Side-chain swaps in a minibinder against a DUF1684 protein

An aspartate offers its negative charge from a loop of the target, a DUF1684 domain-containing protein from Reichenbachiella. It belongs to a site built mostly from loops, with glycines, leucines and tyrosines among its residues.

Target sequence: MACEPKQSSVSYEDYIANHRKETHEFMNVSDDSPFVGVDSTISLNYYPVDQKFRVIATIKRIQNGGQLTLGTSDGVSRVYDKHALLEFEINEKPLQLLVLKGEKSEGLFLAFSDLTNDNTTYGGGRYINLNFSDQAEKITLDFNLAYNPYCEYNATYSCPLPPLENYLKVAIAAGEKLYK

Starting binder, 64 residues: NKAQRLFFEIKEKYGIGVLYRAMFLYILESETFEEYLEYVKEDMPELTEEQIEYLRSIFEEAKQ

Here is the predicted structure of the unmutated complex.
Amino acid sequence: MACEPKQSSVSYEDYIANHRKETHEFMNVSDDSPFVGVDSTISLNYYPVDQKFRVIATIKRIQNGGQLTLGTSDGVSRVYDKHALLEFEINEKPLQLLVLKGEKSEGLFLAFSDLTNDNTTYGGGRYINLNFSDQAEKITLDFNLAYNPYCEYNATYSCPLPPLENYLKVAIAAGEKLYK
Amino acid sequence: NKAQRLFFEIKEKYGIGVLYRAMFLYILESETFEEYLEYVKEDMPELTEEQIEYLRSIFEEAKQ
């Protein structure tokens, strides 16, 4: 009888650590990095991983929901299509976030703000990358993957600011912190 | 243009987080511009009259 196979899995904490390692490599090496032309090694700052900020959100699609105009870090406006609402809870508090879709060769866009901004996190809010199919009814929404807009590091970028609807009146103590 | 110049003047002196609070959060907490300006001046104590008028236009547009 063969031995039981060893149980091998990547822990959630290892998953986040690997993601942060890949981000570190991108920021320091890629020609697409906001740090291109900076010849010193940089490091980003993060909250410790906290699984309570990894939630399941219900996707409520917005059919023909119109457009929304956002301000940006350089004072111009950008127009986005309203795509979906994500409904979720953190510490039993019901919350929602509006997912937007940009004009051009773009996927989905999620920008949010919360009580940590301009204290421990970037004052212009943070982003989460999303990808879900037209048929999806739920998605993992993981604030441990929240990241700073490039304009936190490099003022030549024009970064959309979160819409008012996406101000979460809670502290999201997860994801990327102020760079400095 | 004039609005963009004023935006950058405030951003450069006080930071994007202060601007974001002024453009969104303090508007939610205020019924009048006088009330709004009290919040704003705690973050931005050295506003010029031109900058105050810029913020008034943002407040009035958001409240319409």

That aspartate is D118, and it pairs with R21 in the binder's second helix. From the same helix, I16, Y20, F24, L25 and L28 cover a surface that includes target Y122, L161, L164 and Y167. The first helix sets F7, F8 and K11 against target S73 to G75. Every structure and effect on binding described here comes from computation rather than experiment.

Problem: Is the F8W variant predicted to bind the target worse?

Solution: No, about equally. Binder F8 rests against target D74, while the larger tryptophan has no reliable modelled placement. Extra aromatic bulk brings no evident benefit, and the starting design remains the current lead.

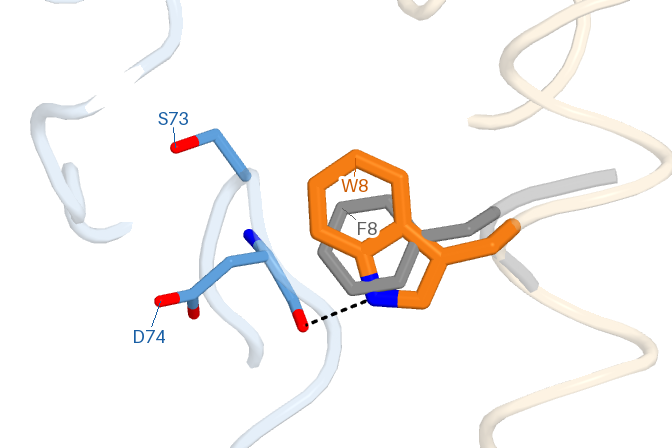
F8W near target S73 and D74, with the old side chain gray, the new one orange and target residues blue. Throughout, dashed lines are the polar contacts of just the one model drawn; a bond that most other predictions lack is treated as absent in the text.

Problem: Should we expect Q4K to leave binding intact, or change it?

Solution: Leave it intact, the prediction says. In the first helix, Q4 only grazes target D74 and V76, and lysine only grazes D74. The added positive charge finds no salt bridge, and the swap is not kept.

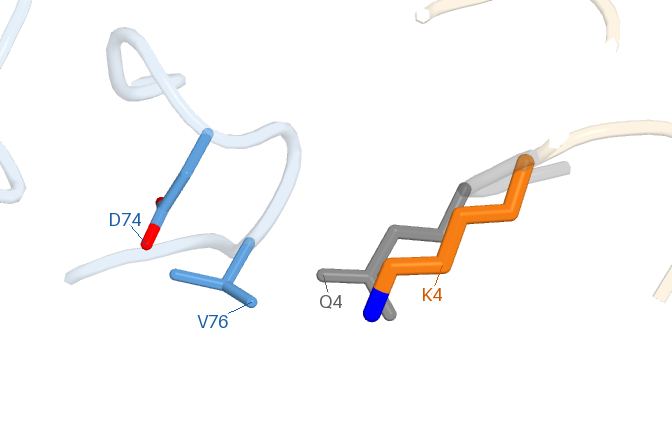
Q4K beside target D74 and V76.

Problem: Would R21H make this binder worse or better at binding in the model?

Solution: Worse. Arginine lies against target D118 and forms a salt bridge with it, whereas the histidine variant cannot be placed with confidence. Shorter and mostly uncharged, histidine is probably a poor partner for the aspartate. R21 stays.

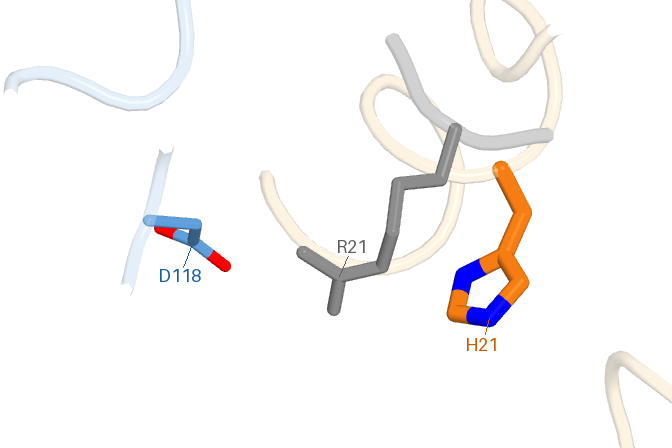
R21H laid onto the earlier design's pose, with target D118.

Problem: Does K11F reduce the binder's predicted affinity?

Solution: Yes, it does. Binder K11 donates a hydrogen bond to the backbone of target S73. The variant's geometry is uncertain, but a phenylalanine side chain cannot make that bond, which may explain the loss. K11 is retained.

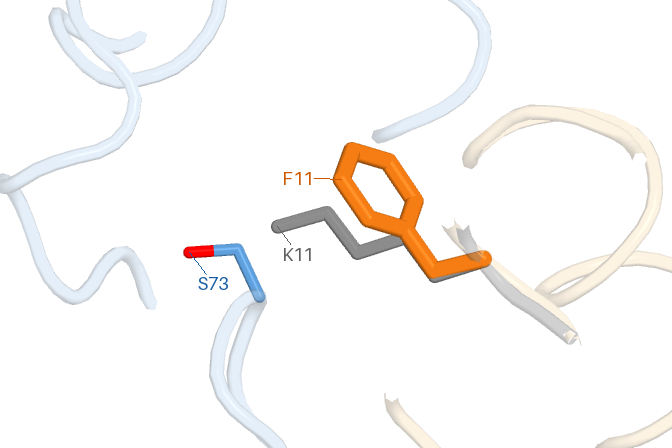
K11F laid onto the earlier design's pose, with target S73.

Problem: Where does G17D stand relative to the current lead in computed binding?

Solution: Behind it. Binder G17, in the second helix, lightly brushes target D118 and G123. No dependable structure emerges for the variant, but aspartate plausibly crowds these loops and repels D118. The glycine stays.

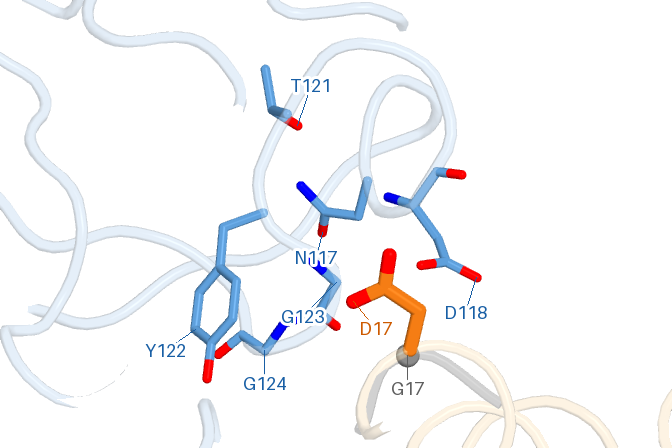
G17D laid onto the earlier design's pose, with target N117, D118 and T121 to G124.

Problem: Is I16W/Y20M going to bind worse in the model?

Solution: Yes, worse. Binder I16 nestles against target Y122, G124 and L161, while Y20 contacts L161 and hydrogen-bonds to S113 and the backbone of P162. Neither replacement is reliably located. Tryptophan may be too bulky, and methionine lacks the hydroxyl, but this variant cannot separate the effects. The pair is dropped.

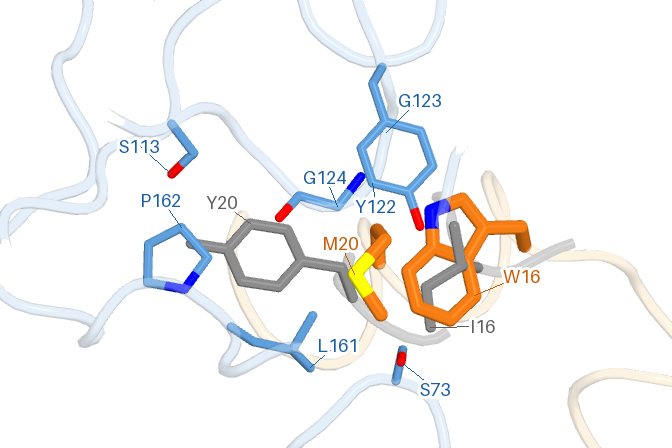
I16W/Y20M among target S113, Y122, G124, L161 and P162.

Problem: Should we expect F24T to preserve binding, or change it?

Solution: Change it, for the better, by prediction. Both phenylalanine and threonine lean on target L164, so the contacts do not explain the gain. Perhaps the smaller side chain lets the second helix sit more comfortably. The F24T variant becomes the current lead.

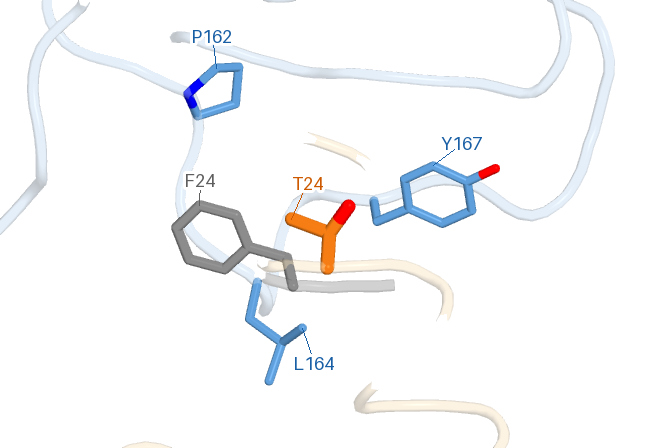
F24T with target P162, L164 and Y167.

Problem: With T24 now in the binder, would G17D make modelled binding worse or better?

Solution: Much worse. Glycine again sits just within reach of target D118 and G123, and the aspartate variant again lacks a trustworthy pose. A penalty in both backgrounds suggests a local problem of space or charge, and the swap is discarded.

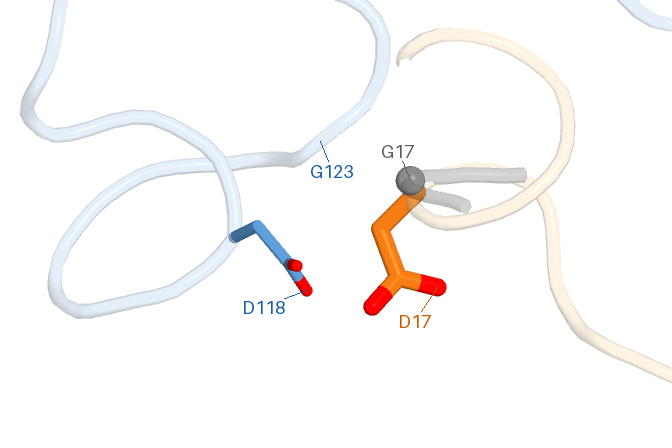
G17D beside target D118 and G123.

Problem: Does R21K lower the expected affinity for the target?

Solution: No, it leaves it about as is. Arginine's salt bridge to target D118 gives way to faint lysine contacts with N117 and D118. Since histidine does harm here, a long, positive side chain may matter more than the exact bridge. The current lead keeps R21.

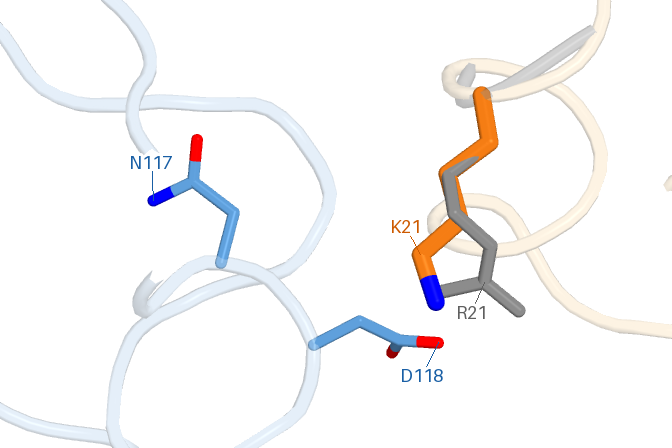
R21K with target N117 and D118.

Problem: Where does F8L stand against the current lead in predicted binding?

Solution: Far ahead. In the T24 background, binder F8 has no steady hold on the target. Leucine settles against D74, and neighboring binder F7 gains contact with target L161. The smaller residue may let the first helix seat better, which tryptophan would not offer. F8L is carried forward with F24T.

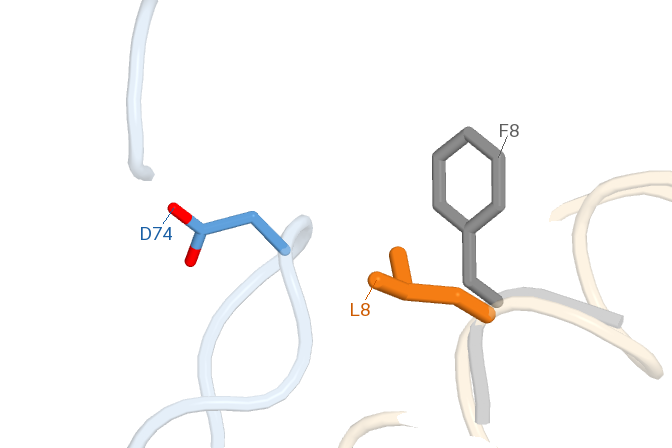
F8L next to target D74.

Problem: Is the Q4H/F7L variant expected to bind worse?

Solution: Yes, far worse. Binder Q4 by now hydrogen-bonds to the backbone of target D74 and lies against G75 and V76, and histidine keeps all but the V76 contact. F7 spans target S73, D74, G75 and L161, whereas leucine merely skims T72 and G75. Losing the broad ring looks the likelier cause, though neither swap is tested alone. Neither is kept.

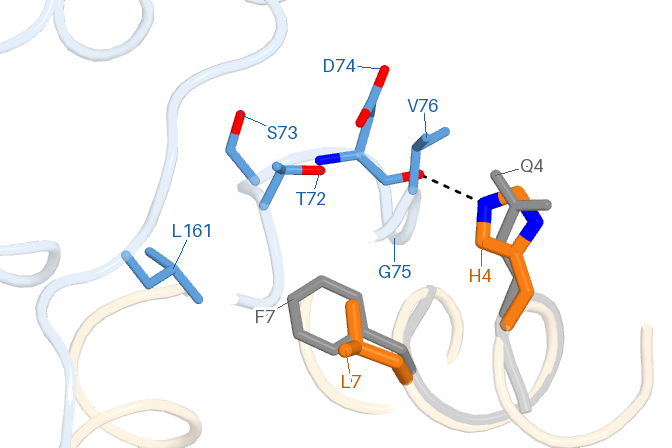
Q4H/F7L with target T72 to V76 and L161.

Problem: With L8 in the binder, should we expect R21K to leave binding intact, or change it?

Solution: Leave it essentially intact, as computed. Lysine once more trades the salt bridge for glancing contact with target N117 and D118, supporting the idea that nearby positive charge suffices. The current lead is unchanged.

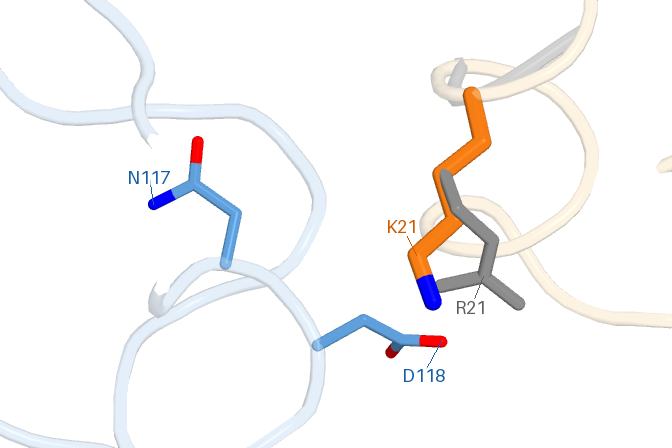
R21K near target N117 and D118.

Problem: Would V18K/Y20M make predicted binding worse or better?

Solution: Better. In the second helix, K18 hardly reaches target D118, like valine before it, though its charge could attract from a distance. M20 gives up tyrosine's hydrogen bonds to target S113 and P162 but still meets L161, and binder I16 gains packing against target G123 and G124. Closer seating may repay the lost bonds. Neither swap can claim the credit alone, but the result points suspicion at tryptophan in the earlier I16W/Y20M. Both swaps join the current lead.

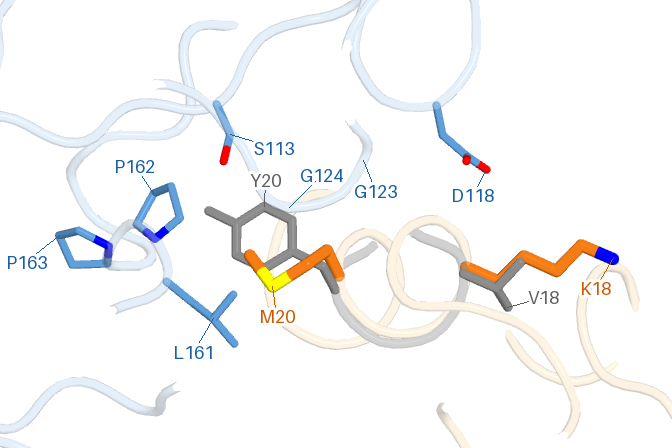
V18K/Y20M among target S113, D118, G123, G124, L161 and P162.

Problem: Does Q4L/M20R reduce the modelled affinity?

Solution: Yes, sharply. Binder Q4 hydrogen-bonds to the backbone of target D74 and touches G75, while M20 rests on L161. The variant yields no convincing pose. Leucine cannot supply that bond, and arginine may bury a charge against a nonpolar surface, so either or both could be responsible. Q4 and M20 stay.

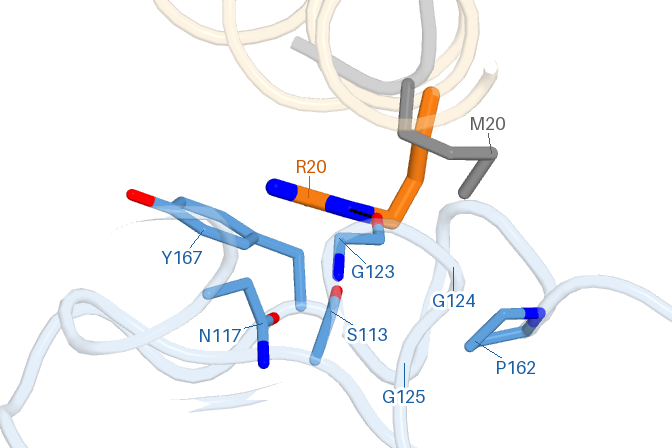
M20R with target S113, N117, G123 to G125, P162 and Y167.

Problem: Where does L28D fall relative to the current lead in computed binding?

Solution: Behind it. Binder L28, in the second helix, covers target L164 and Y167. Aspartate leaves them for a salt bridge with target K169, while binder E29 loses its own bridge to that lysine. The swap apparently sacrifices nonpolar packing just to exchange one charge pair for another, and it is not adopted.

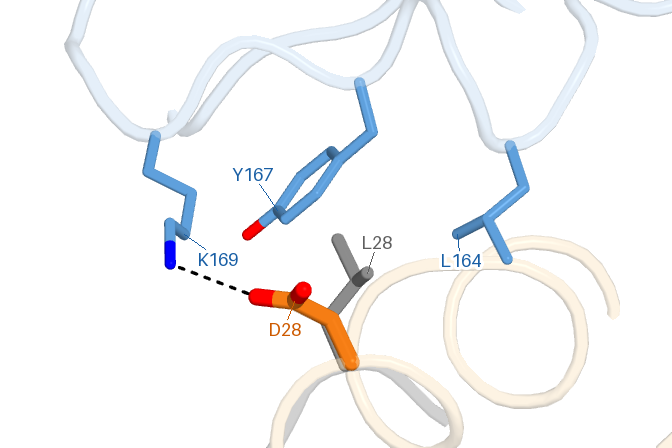
L28D with target L164, Y167 and K169.

The best design overall carries F8L/V18K/Y20M/F24T. It is predicted to bind far better than the start, and its interface is modelled with confidence.

Final sequence: NKAQRLFLEIKEKYGIGKLMRAMTLYILESETFEEYLEYVKEDMPELTEEQIEYLRSIFEEAKQ

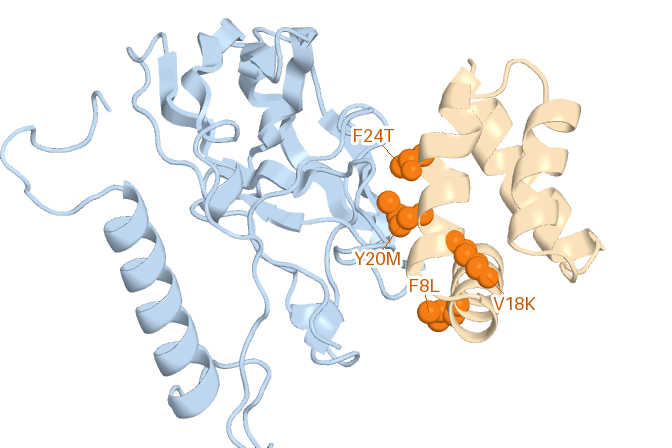
The final complex, with the target pale blue, the binder pale orange and side chains that differ from the start as orange spheres.

What does this target want from a binder? Along the first helix, the predictions favor an aromatic F7 across target S73 to G75 and L161, with leucine rather than a large ring at position 8. The flanking Q4 and K11 donate hydrogen bonds to the target's backbone, with clearer evidence for the value of K11.

Along the second helix, they favor moderately sized side chains: I16 against target Y122 to G124, M20 on L161 (favored in company with K18), and T24, L25 and L28 over the patch formed by L164 and Y167. Arginine or lysine at binder position 21 suits target D118, and binder E29 pairs with target K169.

The predictions argue against aspartate at binder positions 17 and 28, phenylalanine at 11 and histidine at 21. The combinations I16W/Y20M, Q4H/F7L and Q4L/M20R are also disfavored, although the share of each individual swap remains unresolved.